The target is profilin from Parabasalia.

Target sequence: MSWTQFIDLLGTNITSAGIFRFDGESLAATKDFSITPEETVKLLDMYNKGSAFLSETFTFKGVEYSILRADSENIQMRYHSAGLMVSKCKSCFIFAYHTDRVQAQNCYEAVVHVANILRSYGY

Starting minibinder sequence: SREREEALRQFRELKRMMQERARRMEERLRQAEEGGSSEEELRELRESVAQYKRAMEAFLASFEEEIQ

This is the structural model for those sequences.
Amino acid sequence: MSWTQFIDLLGTNITSAGIFRFDGESLAATKDFSITPEETVKLLDMYNKGSAFLSETFTFKGVEYSILRADSENIQMRYHSAGLMVSKCKSCFIFAYHTDRVQAQNCYEAVVHVANILRSYGY
Amino acid sequence: SREREEALRQFRELKRMMQERARRMEERLRQAEEGGSSEEELRELRESVAQYKRAMEAFLASFEEEIQ
């Protein structure tokens, strides 16, 4: 079993995606998709404050995303028709980006599905 | 053994989850075909279903091999 098999399950419901440790280290990712340590710390801080605040924003690669919905596991964010979807597991998080060619609900469902598989593996 | 029994239970649960997602994707494709979606949209949906099913089959095969 390789980490890239989890990325493959996301299929065409993402544009870019990765699975990262809590220090931002990439376990698997699509081409050129990464998260900096600073971005990782901010993202995990949002989870540590309970549900992410809907009035907060998250800056990723210089783009400021608004939070659409969040709970203890899942944060969905938007910038125009593009979006980010994050699901936090026990020891990693799955993080995806989509353009306007991908519907936000489809990306959300795909990420949650794979995150649930990761959680069942104990990740 | 107990470890093998737990792995088989996990395998069955993962298989159920993944097959259910495949069925939902197939149903969305069927509805799009019946609803007259554009040919480009139908091509994209068919590829999405096919790609997921290939990834699911590879994933489950890898899991089953680890149990053996």
């Amino acid at each position: 079993m390789s980490w890239t098999q989890f990325i493959d399950l996301l299929g065409t419901n993402i544009t870019s995606a990765g699975i990262f440790r809590f220090d931002g280290e990439s376990l698997a990712a699509t081409k050129d998709f990464s998260i900096t340590p600073e971005e990782t710390v901010k993202l995990l801080d949002m989870y540590n404050k309970g549900s992410a605040f809907l009035s907060e924003t998250f800056t990723f690669k210089g783009v400021e995303y608004s939070i659409l919905r969040a709970d203890s596991e899942n944060i969905q964010m938007r910038y125009h028709s593009a979006g980010l979807m994050v699901s936090k597991c026990k020891s990693c998080f799955i993080f995806a980006y989509h353009t306007d060619r991908v519907q936000a609900q489809n990306c959300y469902e795909a990420v949650v599905h794979v995150a649930n598989i990761l959680r069942s593996y104990g990740y | 053994s107990r470890e093998r029994e737990e792995a088989l239970r996990q395998f069955r649960e993962l298989k159920r989850m993944m097959q259910e997602r495949a069925r939902r994707m197939e149903e969305r494709l069927r509805q799009a075909e019946e609803g007259g979606s554009s040919e480009e949209e139908l091509r994209e949906l068919r590829e999405s279903v096919a790609q997921y099913k290939r990834a699911m089959e590879a994933f489950l095969a890898s899991f089953e091999e680890e149990i053996q």

All structures and binding outcomes described here are computed predictions, and none has been measured.

Round 1. Relative to the starting design, S48G leaves the predicted association with the target about the same. Ser48, on the binder's second helix, hydrogen-bonds to target Thr12, a loop residue that glycine only grazes. Binder Met17 also loses contact with target Asn116. Neither interaction seems essential here, but the change brings no clear gain and is not kept.

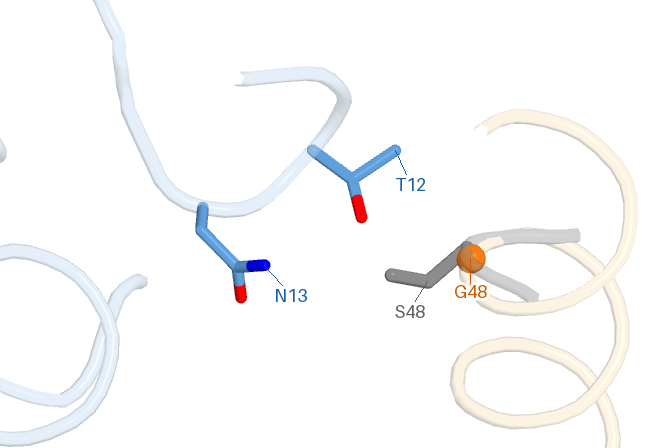
S48G beside target Thr12 and Asn13, with the old side chain in gray, the new residue in orange and target residues in blue. These views use one predicted model apiece and draw its polar contacts as dashes; the description keeps to bonds found in a majority of the models.

Round 2. Variant Y52F+F63L is predicted to be a severely compromised binder. In the starting binder, Tyr52 lies against target Leu9 and His113 and hydrogen-bonds to the histidine, while Phe63 rests on target Met1 and Tyr121. The variant cannot be placed reliably on the target, so its contacts are unknown. Losing the tyrosine hydroxyl is a plausible cost, though the two changes cannot be separated.

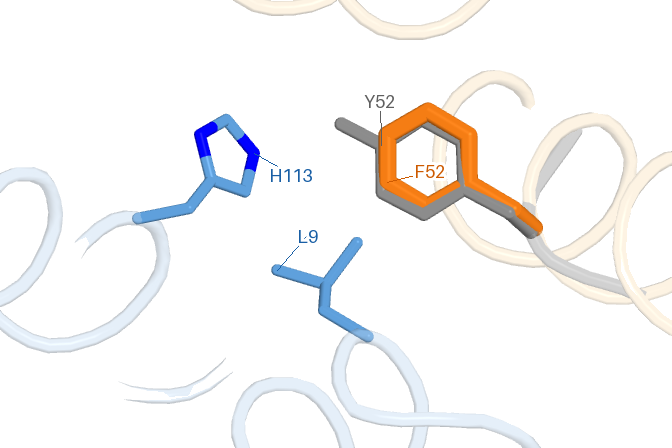
Y52F near target Leu9 and His113, with the variant laid onto the earlier design's pose.

Round 3. Q10M+R28K+F63P is strongly unfavorable for predicted binding. On the binder's first helix, Met10 replaces a hydrogen bond to the backbone of target Ser120 with packing against Ser120 and Tyr121. Binder Lys28 fails to keep the arginine's salt bridge to target Glu109, and binder Pro63 hardly reaches target Met1. The lost charge pair may matter, as may proline's tendency to disrupt a helix.

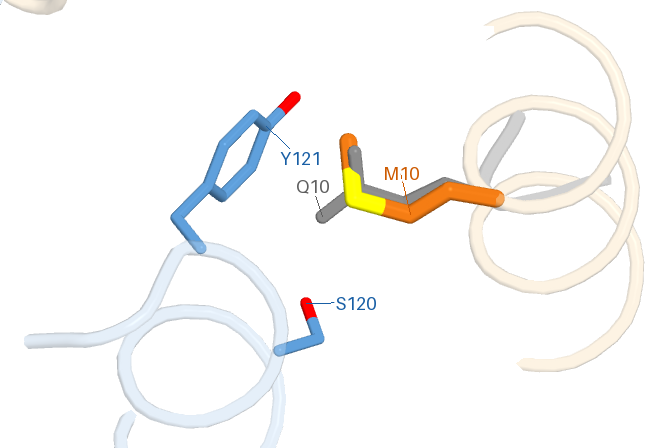
Q10M beside target Ser120 and Tyr121.

Round 4. With F59N+F63I, the binder is expected to hold the target far less firmly. Binder Phe59 reaches from the second helix into a hydrophobic patch formed by target Met1, Phe6, Leu9, Ile117 and Tyr121. No dependable bound arrangement emerges for the variant. A small, polar asparagine probably covers this patch poorly, although the isoleucine may contribute to the loss.

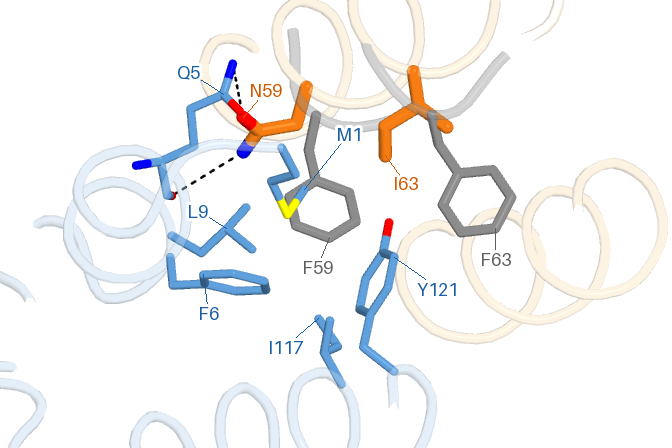
F59N+F63I among target Met1, Gln5, Phe6, Leu9, Ile117 and Tyr121.

Round 5. Relative to the best design so far, still the starting one, M18F+R21K+E66P greatly weakens the modelled association. Beforehand, binder Met18 touches target Leu9 and Ile117, binder Arg21 lies along target Ala110 and His113, and binder Glu66 hydrogen-bonds to the backbone of target Met1. The variant's position is uncertain, so crowding by phenylalanine, poorer packing by lysine and helix disruption by proline are only possibilities.

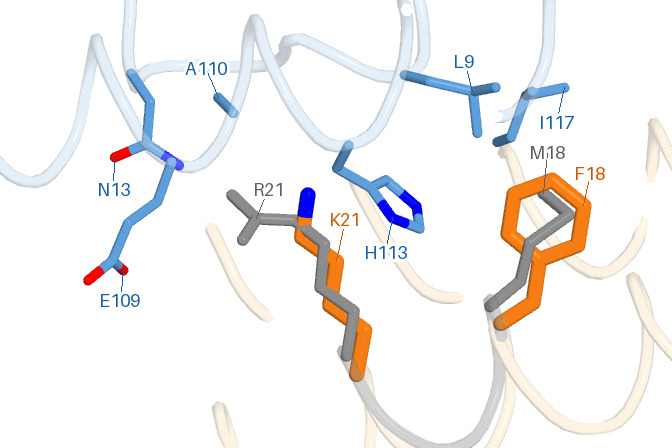
M18F+R21K laid onto the earlier design's pose, near target Leu9, Asn13, Glu109, Ala110, His113 and Ile117.

Round 6. Variant F59N+F63L behaves in the prediction as a much poorer binder. As in round 4, both phenylalanines that cover target Met1 and Tyr121 are replaced, and no trustworthy complex results. Leucine and isoleucine give the same outcome at binder position 63, which casts suspicion on the shared Asn59 without isolating it.

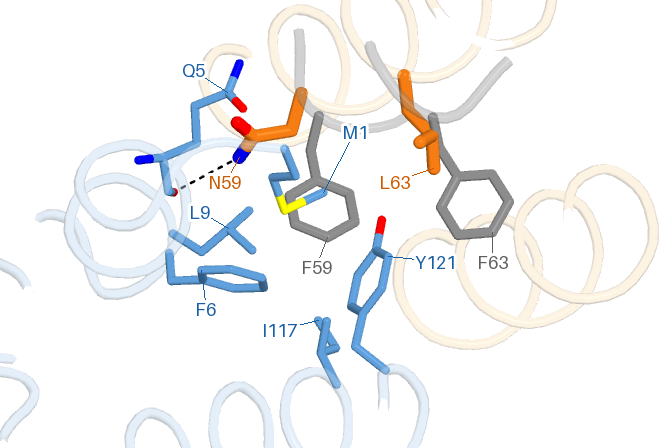
F59N+F63L among target Met1, Gln5, Phe6, Leu9, Ile117 and Tyr121.

Round 7. R21Y is favorable for predicted binding. The binder's arginine contacts target Ala110 and His113, whereas the tyrosine settles on His113. Since no new partner appears, the gain may come from the quality of the contact: a rigid aromatic ring can pack well against histidine and gives up less flexibility than arginine on binding. This variant becomes the best design so far.

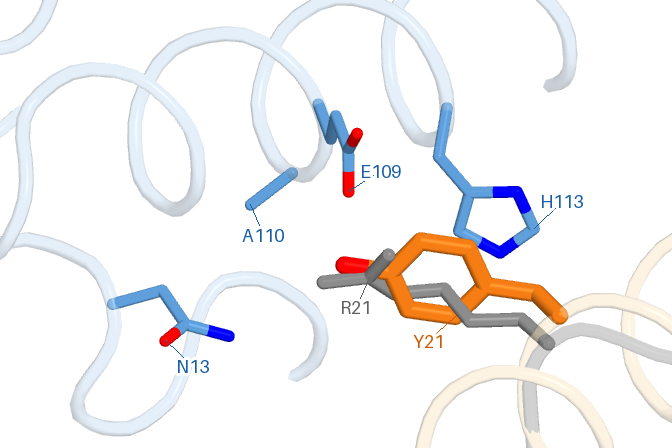
R21Y near target Asn13, Glu109, Ala110 and His113.

Round 8. With F63Y, the binder is predicted to hold the target about as firmly as before. Either ring rests on target Met1 and Tyr121, and the added hydroxyl makes no new hydrogen bond to the target, which may explain the indifference. The binder keeps Phe63.

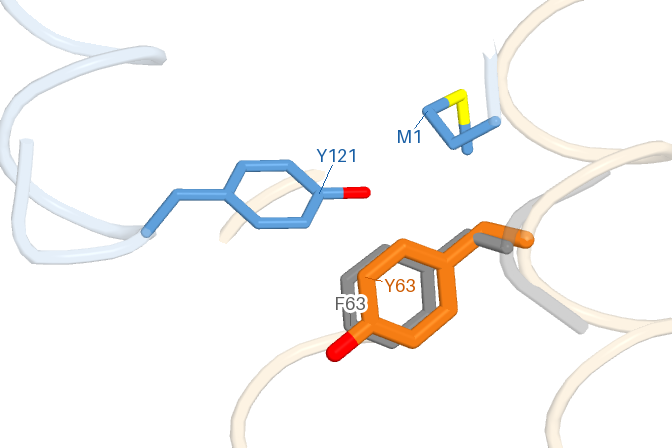
F63Y beside target Met1 and Tyr121.

Round 9. Relative to the best design so far, Q10I+Y21S sharply weakens the computed association. Isoleucine cannot supply the side-chain hydrogen bond from binder Gln10 to target Ser120, and serine lacks the ring that binder Tyr21 lays on target His113. The variant has no reliable placement. Given round 7, losing the ring is a reasonable explanation, but the paired change leaves it unproven.

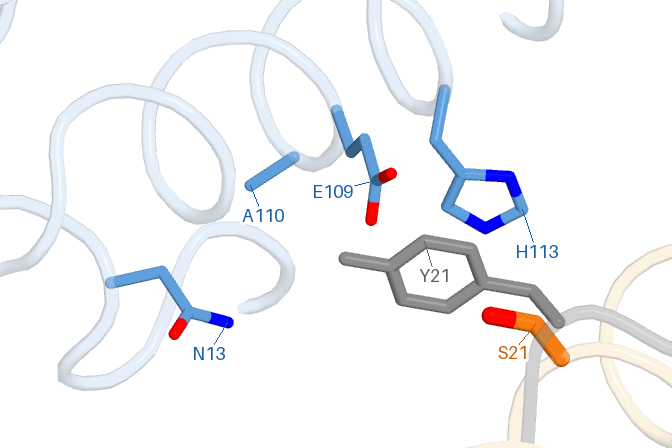
Y21S near target Asn13, Glu109, Ala110 and His113.

Round 10. Variant Q10V+L14V is modelled as an improved binder. Binder Val10 packs against target Ser120 in place of the glutamine's hydrogen bond, and binder Val14 keeps the leucine's contact with target Ile117. Binder Phe59 also gains a contact with target Gln5. Compact nonpolar side chains may let the helices seat better, though neither valine can be credited alone. Both are carried forward with Tyr21.

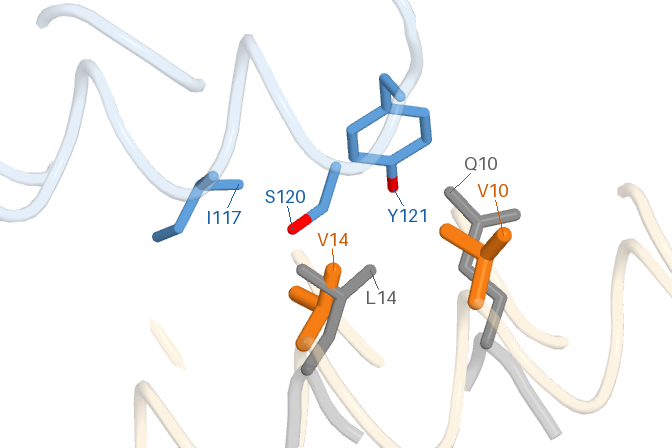
Q10V+L14V beside target Ile117, Ser120 and Tyr121.

Round 11. Y21H+A55I+E66R is highly unfavorable for computed binding. Binder Tyr21 by now touches target Ala110 as well as His113, and histidine retains only the latter. Binder Ile55 meets target Asp8 and Leu9 as alanine does, while binder Arg66 loses the hydrogen bond to the backbone of target Met1. Binder Phe59 also leaves target Ile117, and binder Ser62 leaves target Met1 and Gln5. These wider losses suggest a displaced second helix, perhaps pushed by the bulkier isoleucine.

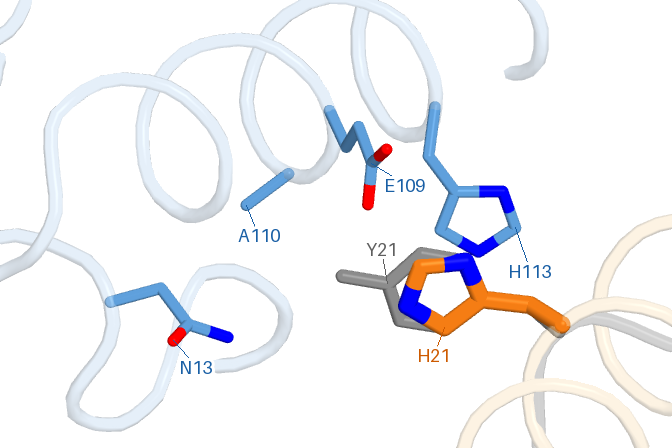
Y21H near target Asn13, Glu109, Ala110 and His113.

Round 12. With M18L+Y52Q+A55H, the binder's predicted hold on the target is far weaker. Binder Leu18 preserves contact with target Leu9 and Ile117. Binder Gln52 touches target Leu9 and hydrogen-bonds to its backbone but abandons His113, while binder His55 keeps target Asp8 and loses Leu9. New hydrogen bonds from binder Tyr21 and Arg28, to target Asn13 and Asn106 respectively, apparently cannot compensate for what the second helix gives up.

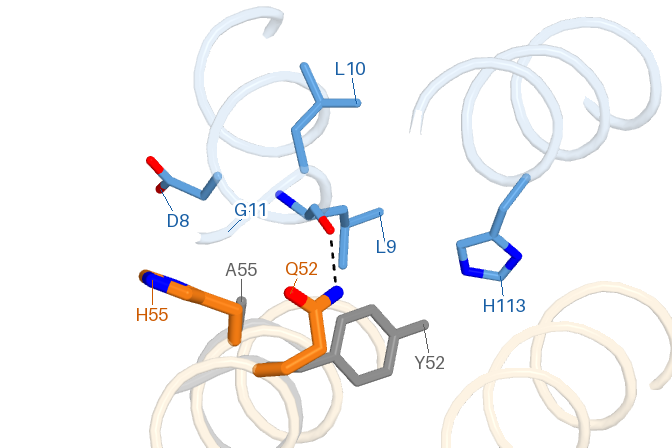
Y52Q+A55H near target Asp8, Leu9, Leu10, Gly11 and His113.

Round 13. Relative to the best design so far, Y52M+F59L+F63M greatly weakens the predicted association. Binder Met52 loses target His113 and only brushes Leu9. Binder Leu59 still meets the target's N-terminal residues but no longer reaches Ile117 or Tyr121, while binder Met63 retains both of the phenylalanine's partners. The hydrogen bonds to target Asn13 and Asn106 reappear without rescuing the design. The lost contacts point to the rings at binder positions 52 and 59, although neither is tested alone.

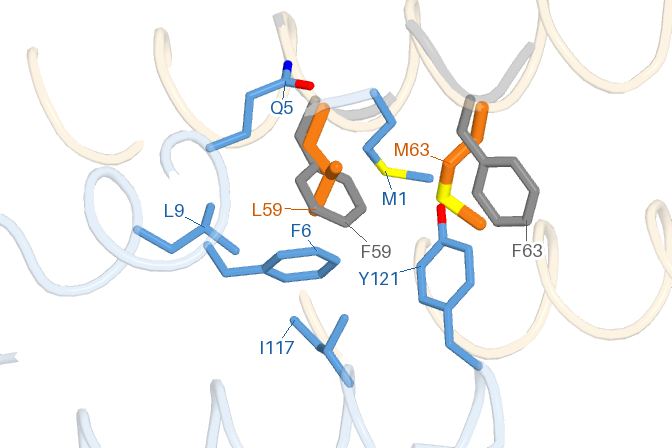
F59L+F63M among target Met1, Gln5, Phe6, Leu9, Ile117 and Tyr121.

Round 14. Variant Q51I+M56A+F63A is predicted to be an improved binder. Binder Gln51 at this stage rests on target Gly11, which isoleucine scarcely touches, and binder position 56 only skims target Leu9 before and after. Binder Ala63 largely gives up target Met1 and Tyr121, but binder Val10 and Val14 both gain contact with Tyr121. Removing the ring may let the first helix close onto that tyrosine, though the contacts do not establish which change helps. All three are carried forward.

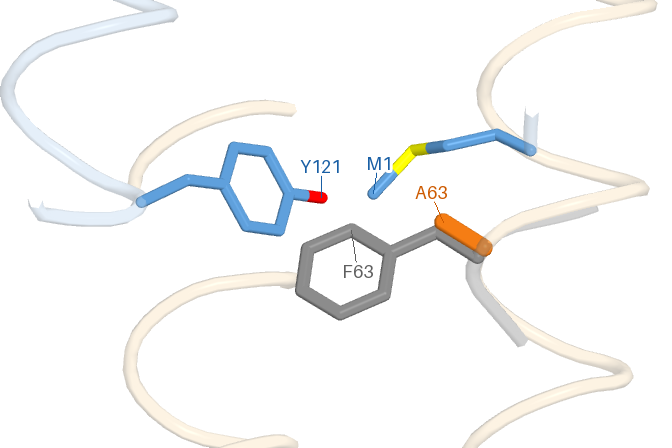
F63A beside target Met1 and Tyr121.

Round 15. A56K is essentially neutral for predicted binding. Lysine, like alanine, makes only glancing contact with target Leu9. This binder position probably lies far enough toward the rim to accommodate a long, charged side chain. Ala56 stays.

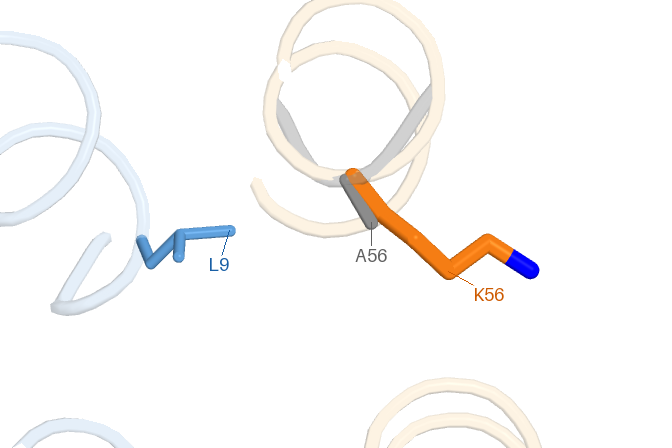
A56K beside target Leu9.

Round 16. With M18L, the binder is expected to hold the target about as firmly as the best design so far. Leucine covers target Leu9 and Ile117 as methionine does, and binder Tyr21 slips off target Ala110 at little apparent cost. This suggests that the loss in round 12 owes more to Y52Q, A55H or both, although the surrounding design differs. Met18 is retained.

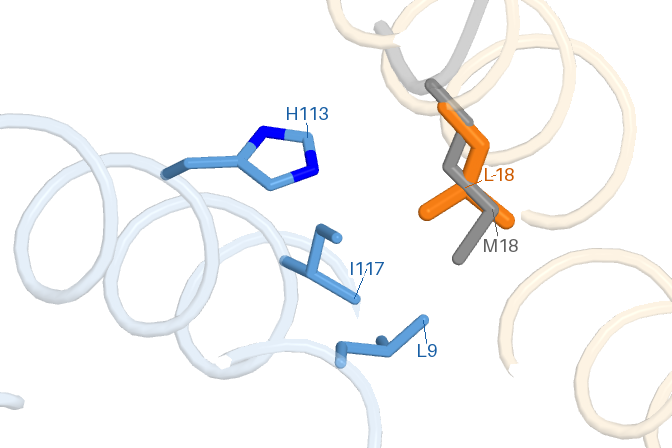
M18L beside target Leu9, His113 and Ile117.

The best design overall comes from round 14 and carries Q10V+L14V+R21Y+Q51I+M56A+F63A. It is predicted to bind far better than the starting design, and its interface is modelled with confidence.

Final sequence: SREREEALRVFREVKRMMQEYARRMEERLRQAEEGGSSEEELRELRESVAIYKRAAEAFLASAEEEIQ

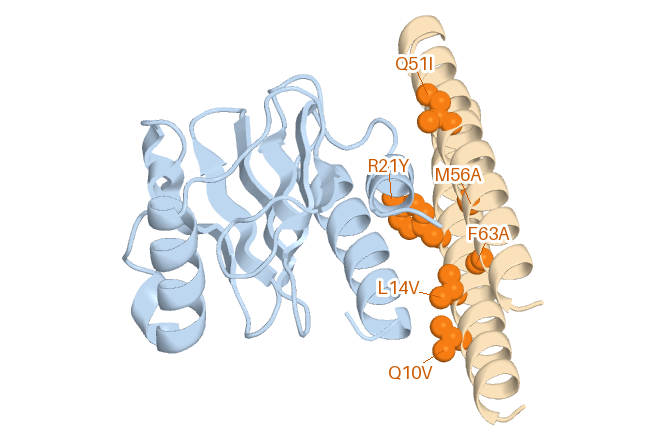
The whole final complex, with the target in pale blue, the binder in pale orange and the side chains that differ from the start as orange spheres.

For this profilin, the predictions favor a binder built around three aromatic side chains. Binder Phe59 spans the hydrophobic patch of target Met1, Phe6, Leu9, Ile117 and Tyr121. Binder Tyr52 covers target Leu9 and hydrogen-bonds to target His113, against which binder Tyr21 also packs. Only the benefit of Tyr21 is isolated by a single change; the case for the other two rests on contacts and combined changes.

Around these rings, the predictions favor compact nonpolar residues at binder positions 10 and 14, facing target Ile117, Ser120 and Tyr121, and methionine or leucine at binder position 18. Alanine at binder position 55 seems the safer choice against target Asp8 and Leu9. Binder position 63 needs no ring in the final setting, and position 56 accepts alanine or lysine. Polar contacts complete the modelled interface: binder Arg28 and Glu44 form salt bridges with target Glu109 and Arg101, and binder Ser62 and Glu66 hydrogen-bond to target Gln5 and Met1, though their separate contributions are untested.

The predictions argue against smaller or nonaromatic replacements for the rings at binder positions 21, 52 and 59, against bulk at position 55, and against proline in the second helix, with the caution that each of these appears only alongside other changes.